# Reshaping a nanobody against a Corynebacterium helix-turn-helix protein

The target was a helix-turn-helix domain-containing protein from Corynebacterium.

Target sequence: MTDLLTEEELAQELRRSRRTVQRWRLQGKELPCHMKVGNSIFYRRDDVDTWFDEQVKKFREIKYAD

Starting nanobody, numbered sequentially: QVQLVESGGGLVQPGRSLRLSCAASGYDDSFLIMAWYRQAPGKQRELVASILLDILERYADSVKGRFTISRDNGKNTVYLQMNSLKPEDTAVYYCNVADNDYWGQGTQVTVSS

The predicted pose of the binder on its target:
């Protein structure tokens, strides 16, 4: 069974405020896929993990000068 | 469009330290990846250090162990602590974020006896 995270729980994992994550979502920044249930935003654990691995990969691919 | 303002540069003797600051202005107040670059006269701009959120850091080999990138939690401010400065570190230092085409004026760092 896939665990769900609240927007606050995602923010804690990213070491950011909930307000920052909300702004990222509203600004269309690349974030994990979310689910909307009523007025609440949720994220699946698997989507968060996949997204984070993608961010780490992008980060490691940044080129440094020789 | 993000405007980045670098500060903290100066003229220092070899072996001394400087702390650079970079503030992003505009409506964005956070980025996932932020980085420091430098450009010495007659050379291409090179990536010096990068940070993902406030948890993963990478450095160019020439500065490992001497420079430390960091940022304020949830803020658009990134820092570069430069220790044990060498003449080879002389350059204009810039901060930027991924895929931003605009560069600020940078901050000059000069390391000389």
């Amino acid at each position: 069974m896939t665990d769900l995270l609240t927007e606050e729980e995602l923010a804690q994992e990213l070491r950011r405020s909930r307000r920052t994550v909300q702004r990222w979502r509203l600004q269309g920044k690349e974030l994990p896929c979310h689910m909307k249930v009523g007025n609440s935003i949720f994220y699946r654990r698997d989507d968060v993990d996949t997204w984070f691995d993608e961010q780490v990969k992008k980060f490691r691919e940044i080129k440094y000068a020789d | 469009q993000v405007q980045l303002v670098e500060s903290g540069g100066g003229l220092v003797q070899p072996g001394r330290s400087l702390r650079l600051s970079c503030a992003a202005s505009g409506y964005d107040d956070s980025f996932l990846i932020m980085a420091w670059y430098r450009q010495a006269p007659g050379k291409q701009r090179e990536l010096v250090a990068s940070i993902l959120l406030d948890i993963l850091e990478r450095y160019a080999d020439s500065v490992k162990g001497r420079f430390t990138i960091s940022r304020d939690n949830g803020k658009n401010t990134v820092y570069l602590q430069m220790n044990s400065l060498k003449p080879e570190d002389t350059a204009v230092y810039y901060c930027n974020v991924a895929d931003n085409d605009y560069w600020g004026q940078g901050t000059q760092v000069t390391v000389s006896s």

Every structure and binding effect described here was predicted by computation, and none was measured.

## CDR2 and the tryptophans facing CDR1

Round one tried Y27H + L53S + L56T, probably a worse binder than the starting design, which served as the first reference. The nanobody's Leu56 had rested against target Val56 and Phe59, its Leu53 only grazed the target, and its Tyr27 had no lasting contact. The variant could not be placed reliably, perhaps because smaller, polar side chains covered that greasy patch poorly.

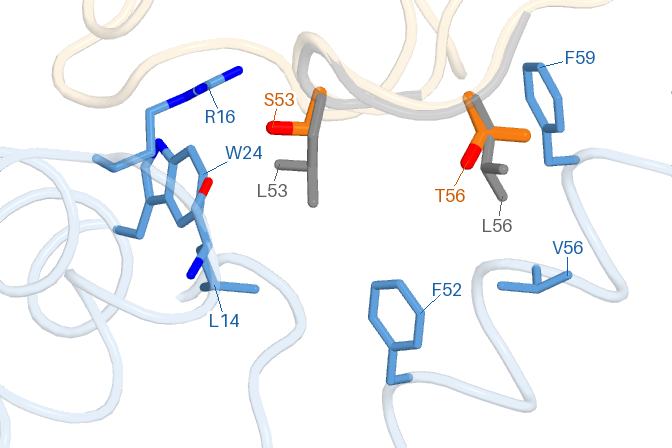
L53S + L56T overlaid on the reference pose near target Leu14, Val56 and Phe59, with old side chains gray, new ones orange and target residues blue. Here and below, any dashes link polar atoms that lie close in one sampled model; the text follows the consensus of the predictions, so the two can differ.

Carrying L32F + Y59D, the nanobody roughly matched the reference in predicted binding. In CDR1, Phe32 lay against target Trp24 and Trp51 just as leucine had, so the ring found no new partner. Binder position 59 only brushed target Tyr64 either way. The reference stayed.

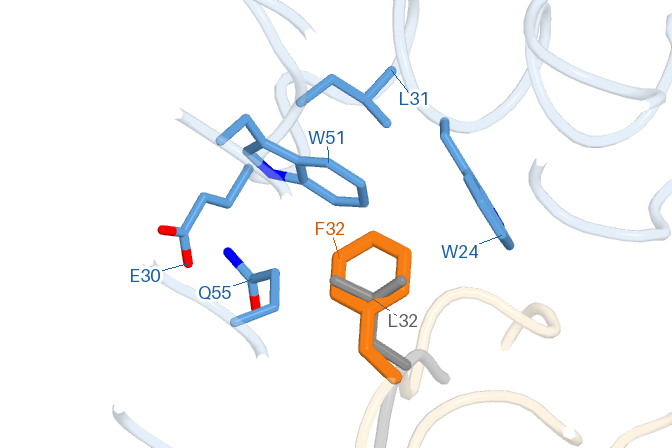
L32F with target Trp24, Trp51 and Gln55.

My read on D54E + L56P + Y59Q was a large predicted loss in affinity. No dependable pose emerged. Binder Asp54 had leaned on target Arg15, and Leu56 was again taken from its hydrophobic patch. Proline restricts the backbone and may have distorted CDR2, though the three mutations could not be separated.

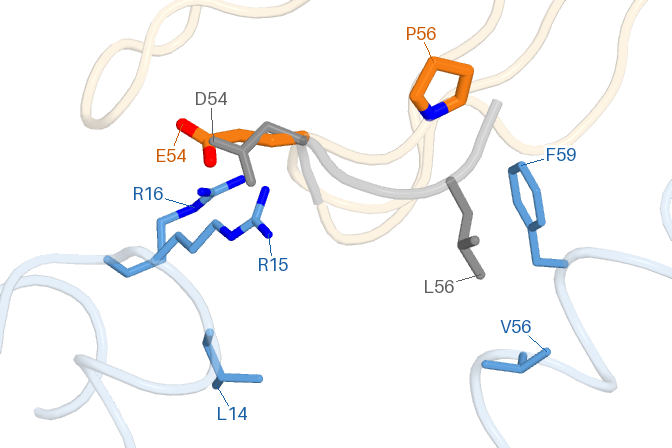
D54E + L56P overlaid on the reference pose near target Arg15, Val56 and Phe59.

L32F + E57T was probably a neutral change and was not kept. Binder Phe32 again met the same target tryptophans, while position 57 in CDR2 skimmed target Phe59 as either glutamate or threonine. Simply making residue 32 aromatic seemed to add little.

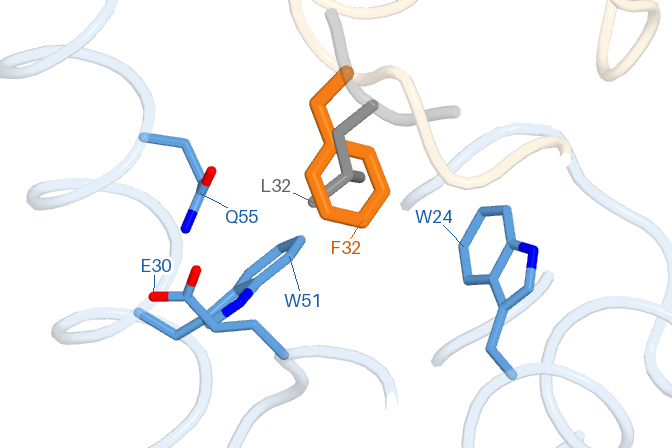
L32F beside target Trp24, Glu30 and Trp51.

## The arginines and the hydrophobic patch

With S30D + E57T + A98P, the nanobody outperformed the reference in predicted binding and took its place. In CDR1, Ser30 had simply rested on target Trp24. Asp30 kept that contact, added a backbone hydrogen bond to it and formed a salt bridge with target Arg16. In CDR3, Pro98 reached target Ile62 where alanine had made no stable contact, and Asp99 paired with target Lys58. Thr57 stayed peripheral. An acid beside arginine and a nonpolar ring beside isoleucine both made chemical sense, and either could have driven the gain.

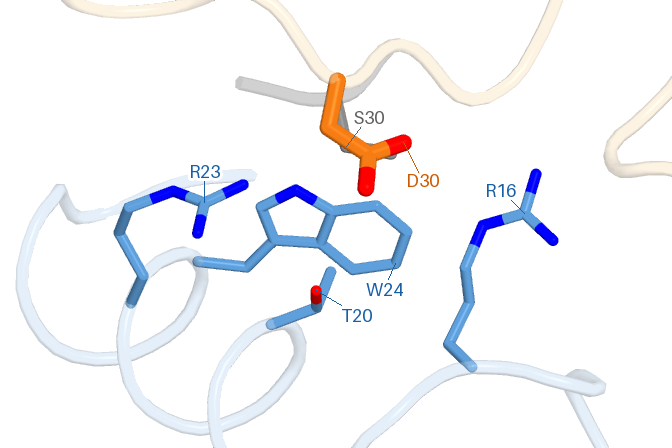
S30D among target Arg16, Thr20, Arg23 and Trp24.

I read L52N + L53R + R58K as a steep drop in predicted affinity, and the model found no convincing pose. Binder Leu52 had nestled among target Phe52, Gln55, Val56 and Phe59, with Leu53 against target Leu14. Binder Arg58 had lain on target Phe59 and hydrogen-bonded to the backbone of target Arg60. The mutations put polar groups on nonpolar surfaces and removed arginine's flat, stackable tip, any of which might have hurt.

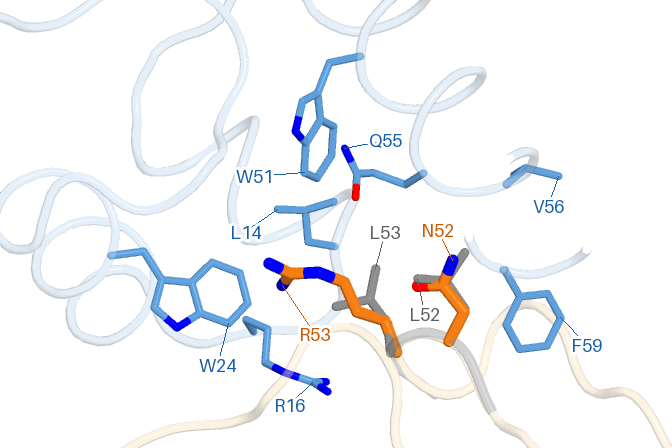
L52N + L53R overlaid on the reference pose near target Leu14, Arg16, Val56 and Phe59.

D29A + N100S probably left binding about the same, so the reference stood. In CDR1, Asp29 had been only loosely in touch with target Arg23, and alanine let go. CDR3 position 100 had no steady partner before or after. Salt bridges from binder Asp54 and Asp99 also disappeared, suggesting that not every modelled charge pair mattered much.

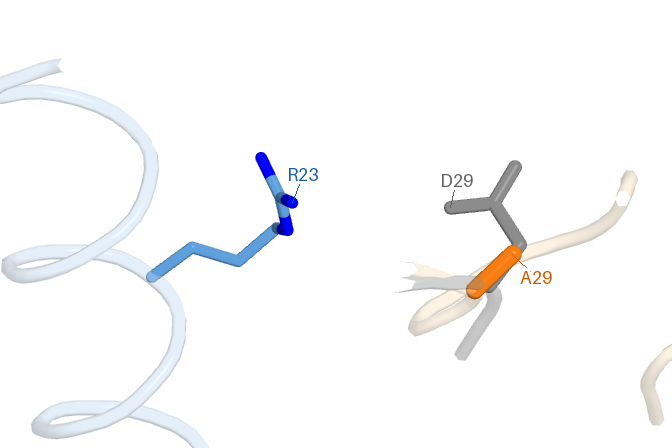
D29A near target Arg23.

The variant bearing Y27L + D30S + L53Y fell short of the reference in predicted binding. Returning binder position 30 to serine gave up the salt bridge to target Arg16 and the hydrogen bond to target Trp24. Leu27 lost the tyrosine's contact with target Gln27. Binder Tyr53 reached target Phe52 as well as Leu14, and Asp29 paired with target Arg23, but these additions apparently did not compensate.

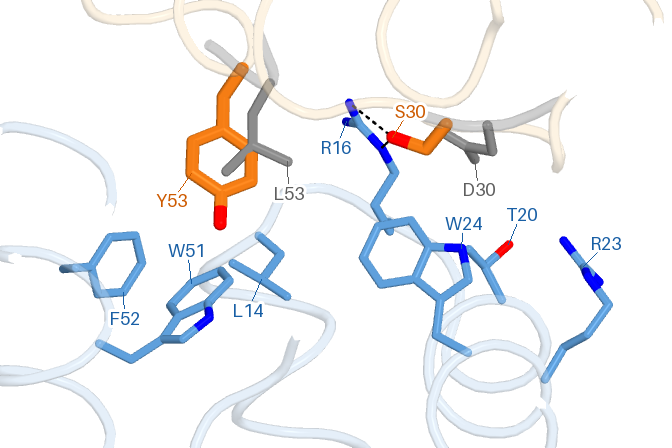
D30S + L53Y with target Leu14, Arg16, Trp24 and Phe52.

For L56F + P98F, my read was a likely loss of affinity. Binder Phe56 kept the leucine's partners and added target Phe52, while Phe98 touched target Ile62 as proline had. The salt bridge from binder Asp99 to target Lys58 went, but the contacts did not clearly explain the decline. The rings may have been too bulky.

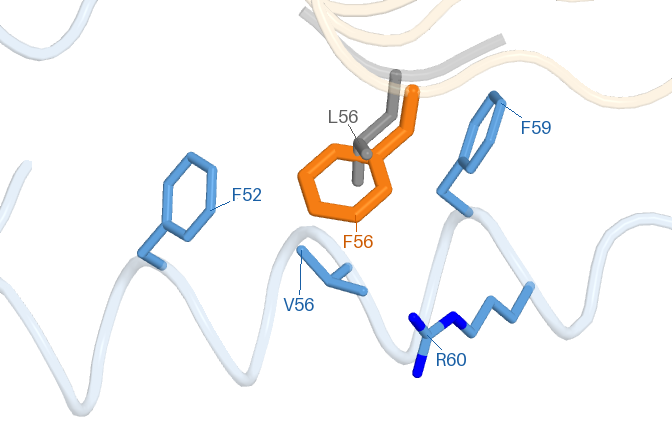
L56F against target Phe52, Val56 and Phe59.

F31E + S50P + I51L was probably a far worse binder, with no trustworthy pose. Binder Ser50 had sat against target Phe59, whereas Phe31 and Ile51 were at the fringe of the interface. Proline cannot donate a backbone hydrogen bond, so it may have disrupted the strand leading into CDR2.

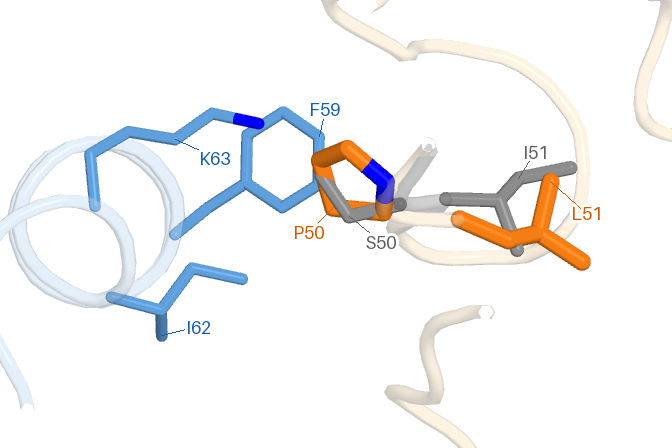
S50P + I51L overlaid on the reference pose near target Phe59, Ile62 and Lys63.

With D30G + I51L + L53Y, the nanobody trailed the reference in modelled binding. Gly30 had no side chain to pair with target Arg16 and only skimmed target Trp24. Binder Leu51 remained marginal, while Tyr53 hydrogen-bonded to the backbone of target Leu14 and Arg15. Once more, extra tyrosine contacts accompanied a decline when Asp30 was missing, though the tyrosine itself could have shared the blame.

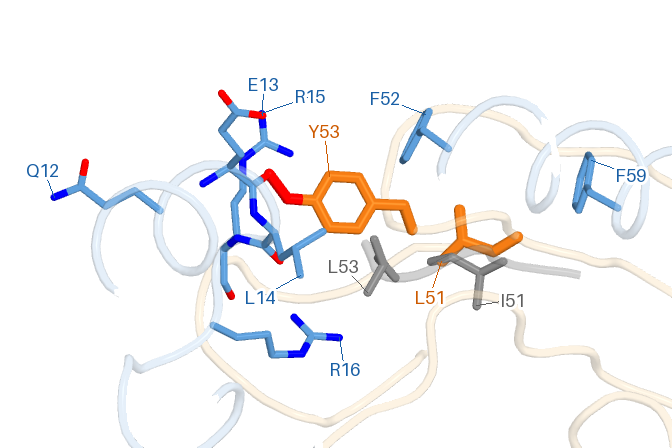
L53Y + I51L near target Leu14, Arg15, Phe52 and Phe59.

I read D30S + F31M + L52V as a large loss in expected affinity. The complex could not be modelled with confidence. Binder Phe31 had made only glancing contacts, but the other mutations removed Asp30's charge and shortened Leu52, plausibly loosening CDR1 and CDR2 at once.

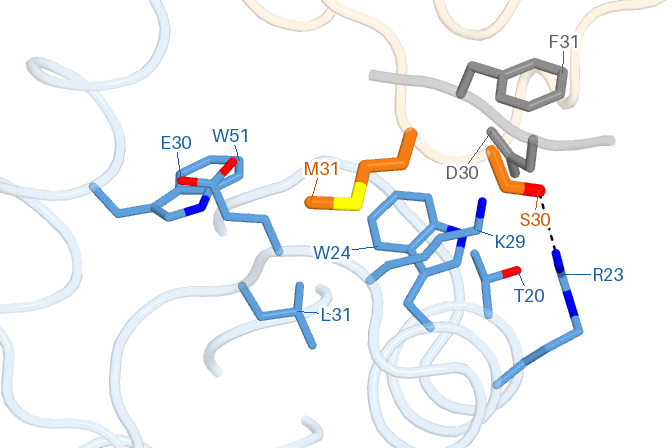
D30S + F31M near target Arg23, Trp24, Lys29 and Leu31.

## CDR1 and the loop beyond target Trp24

L32Y + I55L was probably a better binder, and it became the reference. Binder Tyr32 kept the leucine's contacts with target Trp24 and Trp51, extended to target Lys29, Glu30 and Gln55, and hydrogen-bonded to the Glu30 backbone. Phenylalanine, lacking the hydroxyl, had made no such bond. In CDR2, Leu55 touched target Leu14, Arg15 and Phe52, where isoleucine had met only Arg15. Either mutation could have supplied the gain.

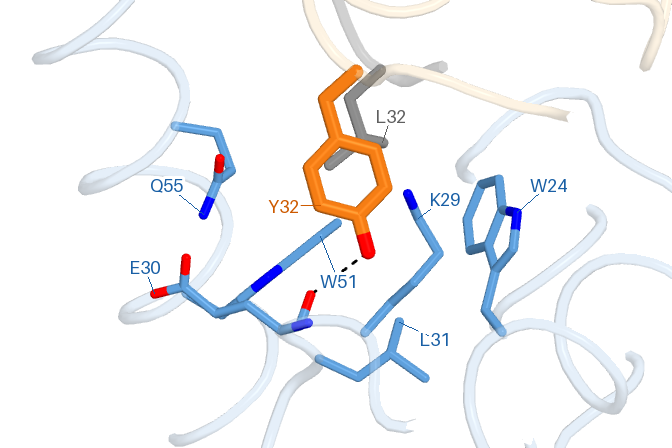
L32Y among target Trp24, Lys29, Glu30, Trp51 and Gln55.

Adding Y27I + D29A beat that reference in predicted binding, and both mutations were carried forward. Neither new side chain held the target, and binder Asp29's salt bridge to target Arg23 was gone. Instead, binder Asp30 switched its salt bridge from target Arg16 to Arg23, keeping a backbone hydrogen bond to Arg16, and binder Asp28 hydrogen-bonded to target Gln27. The benefit seemed indirect, perhaps a resettling of CDR1.

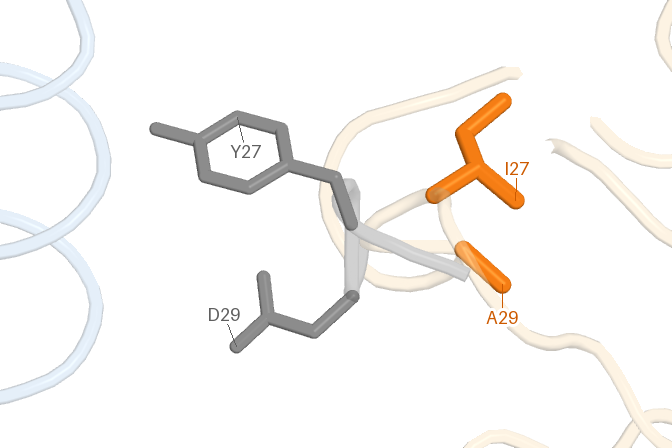
Y27I + D29A with the old binder overlaid on the new pose, and no target residue close enough to draw.

## The charge pairs and the face around target Phe59

My read on D30N + P98D was a sharp fall in predicted affinity. Binder Asn30, similar in shape to aspartate but uncharged, kept the backbone bond to target Arg16 while losing target Arg23 and Trp24. Binder Asp98 left target Ile62 and took over Asp99's pairing with target Lys58. The nanobody had apparently surrendered useful contacts for a salt bridge it already had.

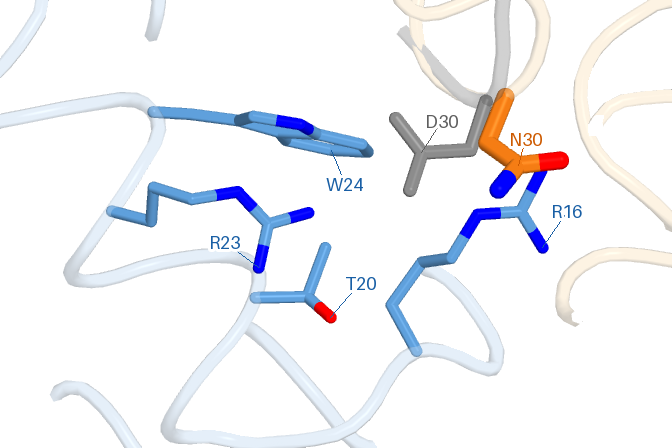
D30N with target Arg16, Thr20, Arg23 and Trp24.

L52V + L55M was probably a much worse binder. The shorter Val52 still touched target Phe59 but no longer reached target Gln55 or Val56. Binder Met55 kept target Phe52 and lost target Arg15, while Asp30 moved from target Arg23 back to Arg16. As in round twelve, valine may have been too short, though it was never tried alone.

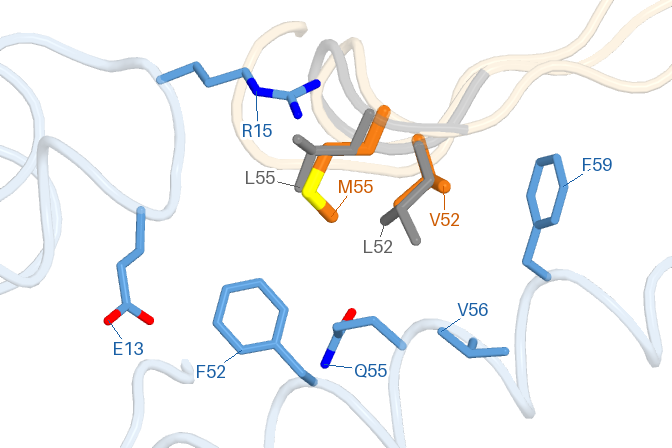
L52V + L55M near target Arg15, Phe52, Gln55, Val56 and Phe59.

## What this target wants

The best design came from round fourteen and carried Y27I + D29A + S30D + L32Y + I55L + E57T + A98P. Its interface was modelled confidently, and its predicted binding was far better than the starting nanobody's.

Final sequence: QVQLVESGGGLVQPGRSLRLSCAASGIDADFYIMAWYRQAPGKQRELVASILLDLLTRYADSVKGRFTISRDNGKNTVYLQMNSLKPEDTAVYYCNVPDNDYWGQGTQVTVSS

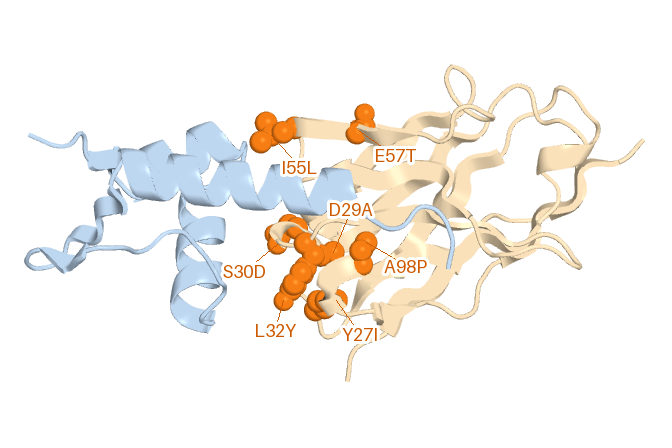
The final complex, with the target pale blue, the binder pale orange and side chains that differ from the start as orange spheres.

The predictions favored leucines at binder positions 52, 53, 55 and 56, covering target Leu14, Phe52, Val56 and Phe59. Binder Ile33, Ser50 and Arg58 also surrounded target Phe59, while framework Leu47 lay against target Ile62 and Tyr64.

In CDR1, they favored aspartate at position 30, within reach of target Arg16, Arg23 and Trp24, with Asp28 also engaging Arg23. Phe31 and Tyr32 provided aromatic contact near target Lys29, and Asp29 was dispensable. In CDR3, they favored compact Pro98 against target Ile62, beside Asp99's pairing with target Lys58.

The changes to avoid were neutralizing binder Asp30, replacing Pro98, putting proline in CDR2, and swapping Leu52, Leu53 or Leu56 for smaller, polar or aromatic residues. Each appeared only in variants predicted to bind worse, although always alongside other mutations.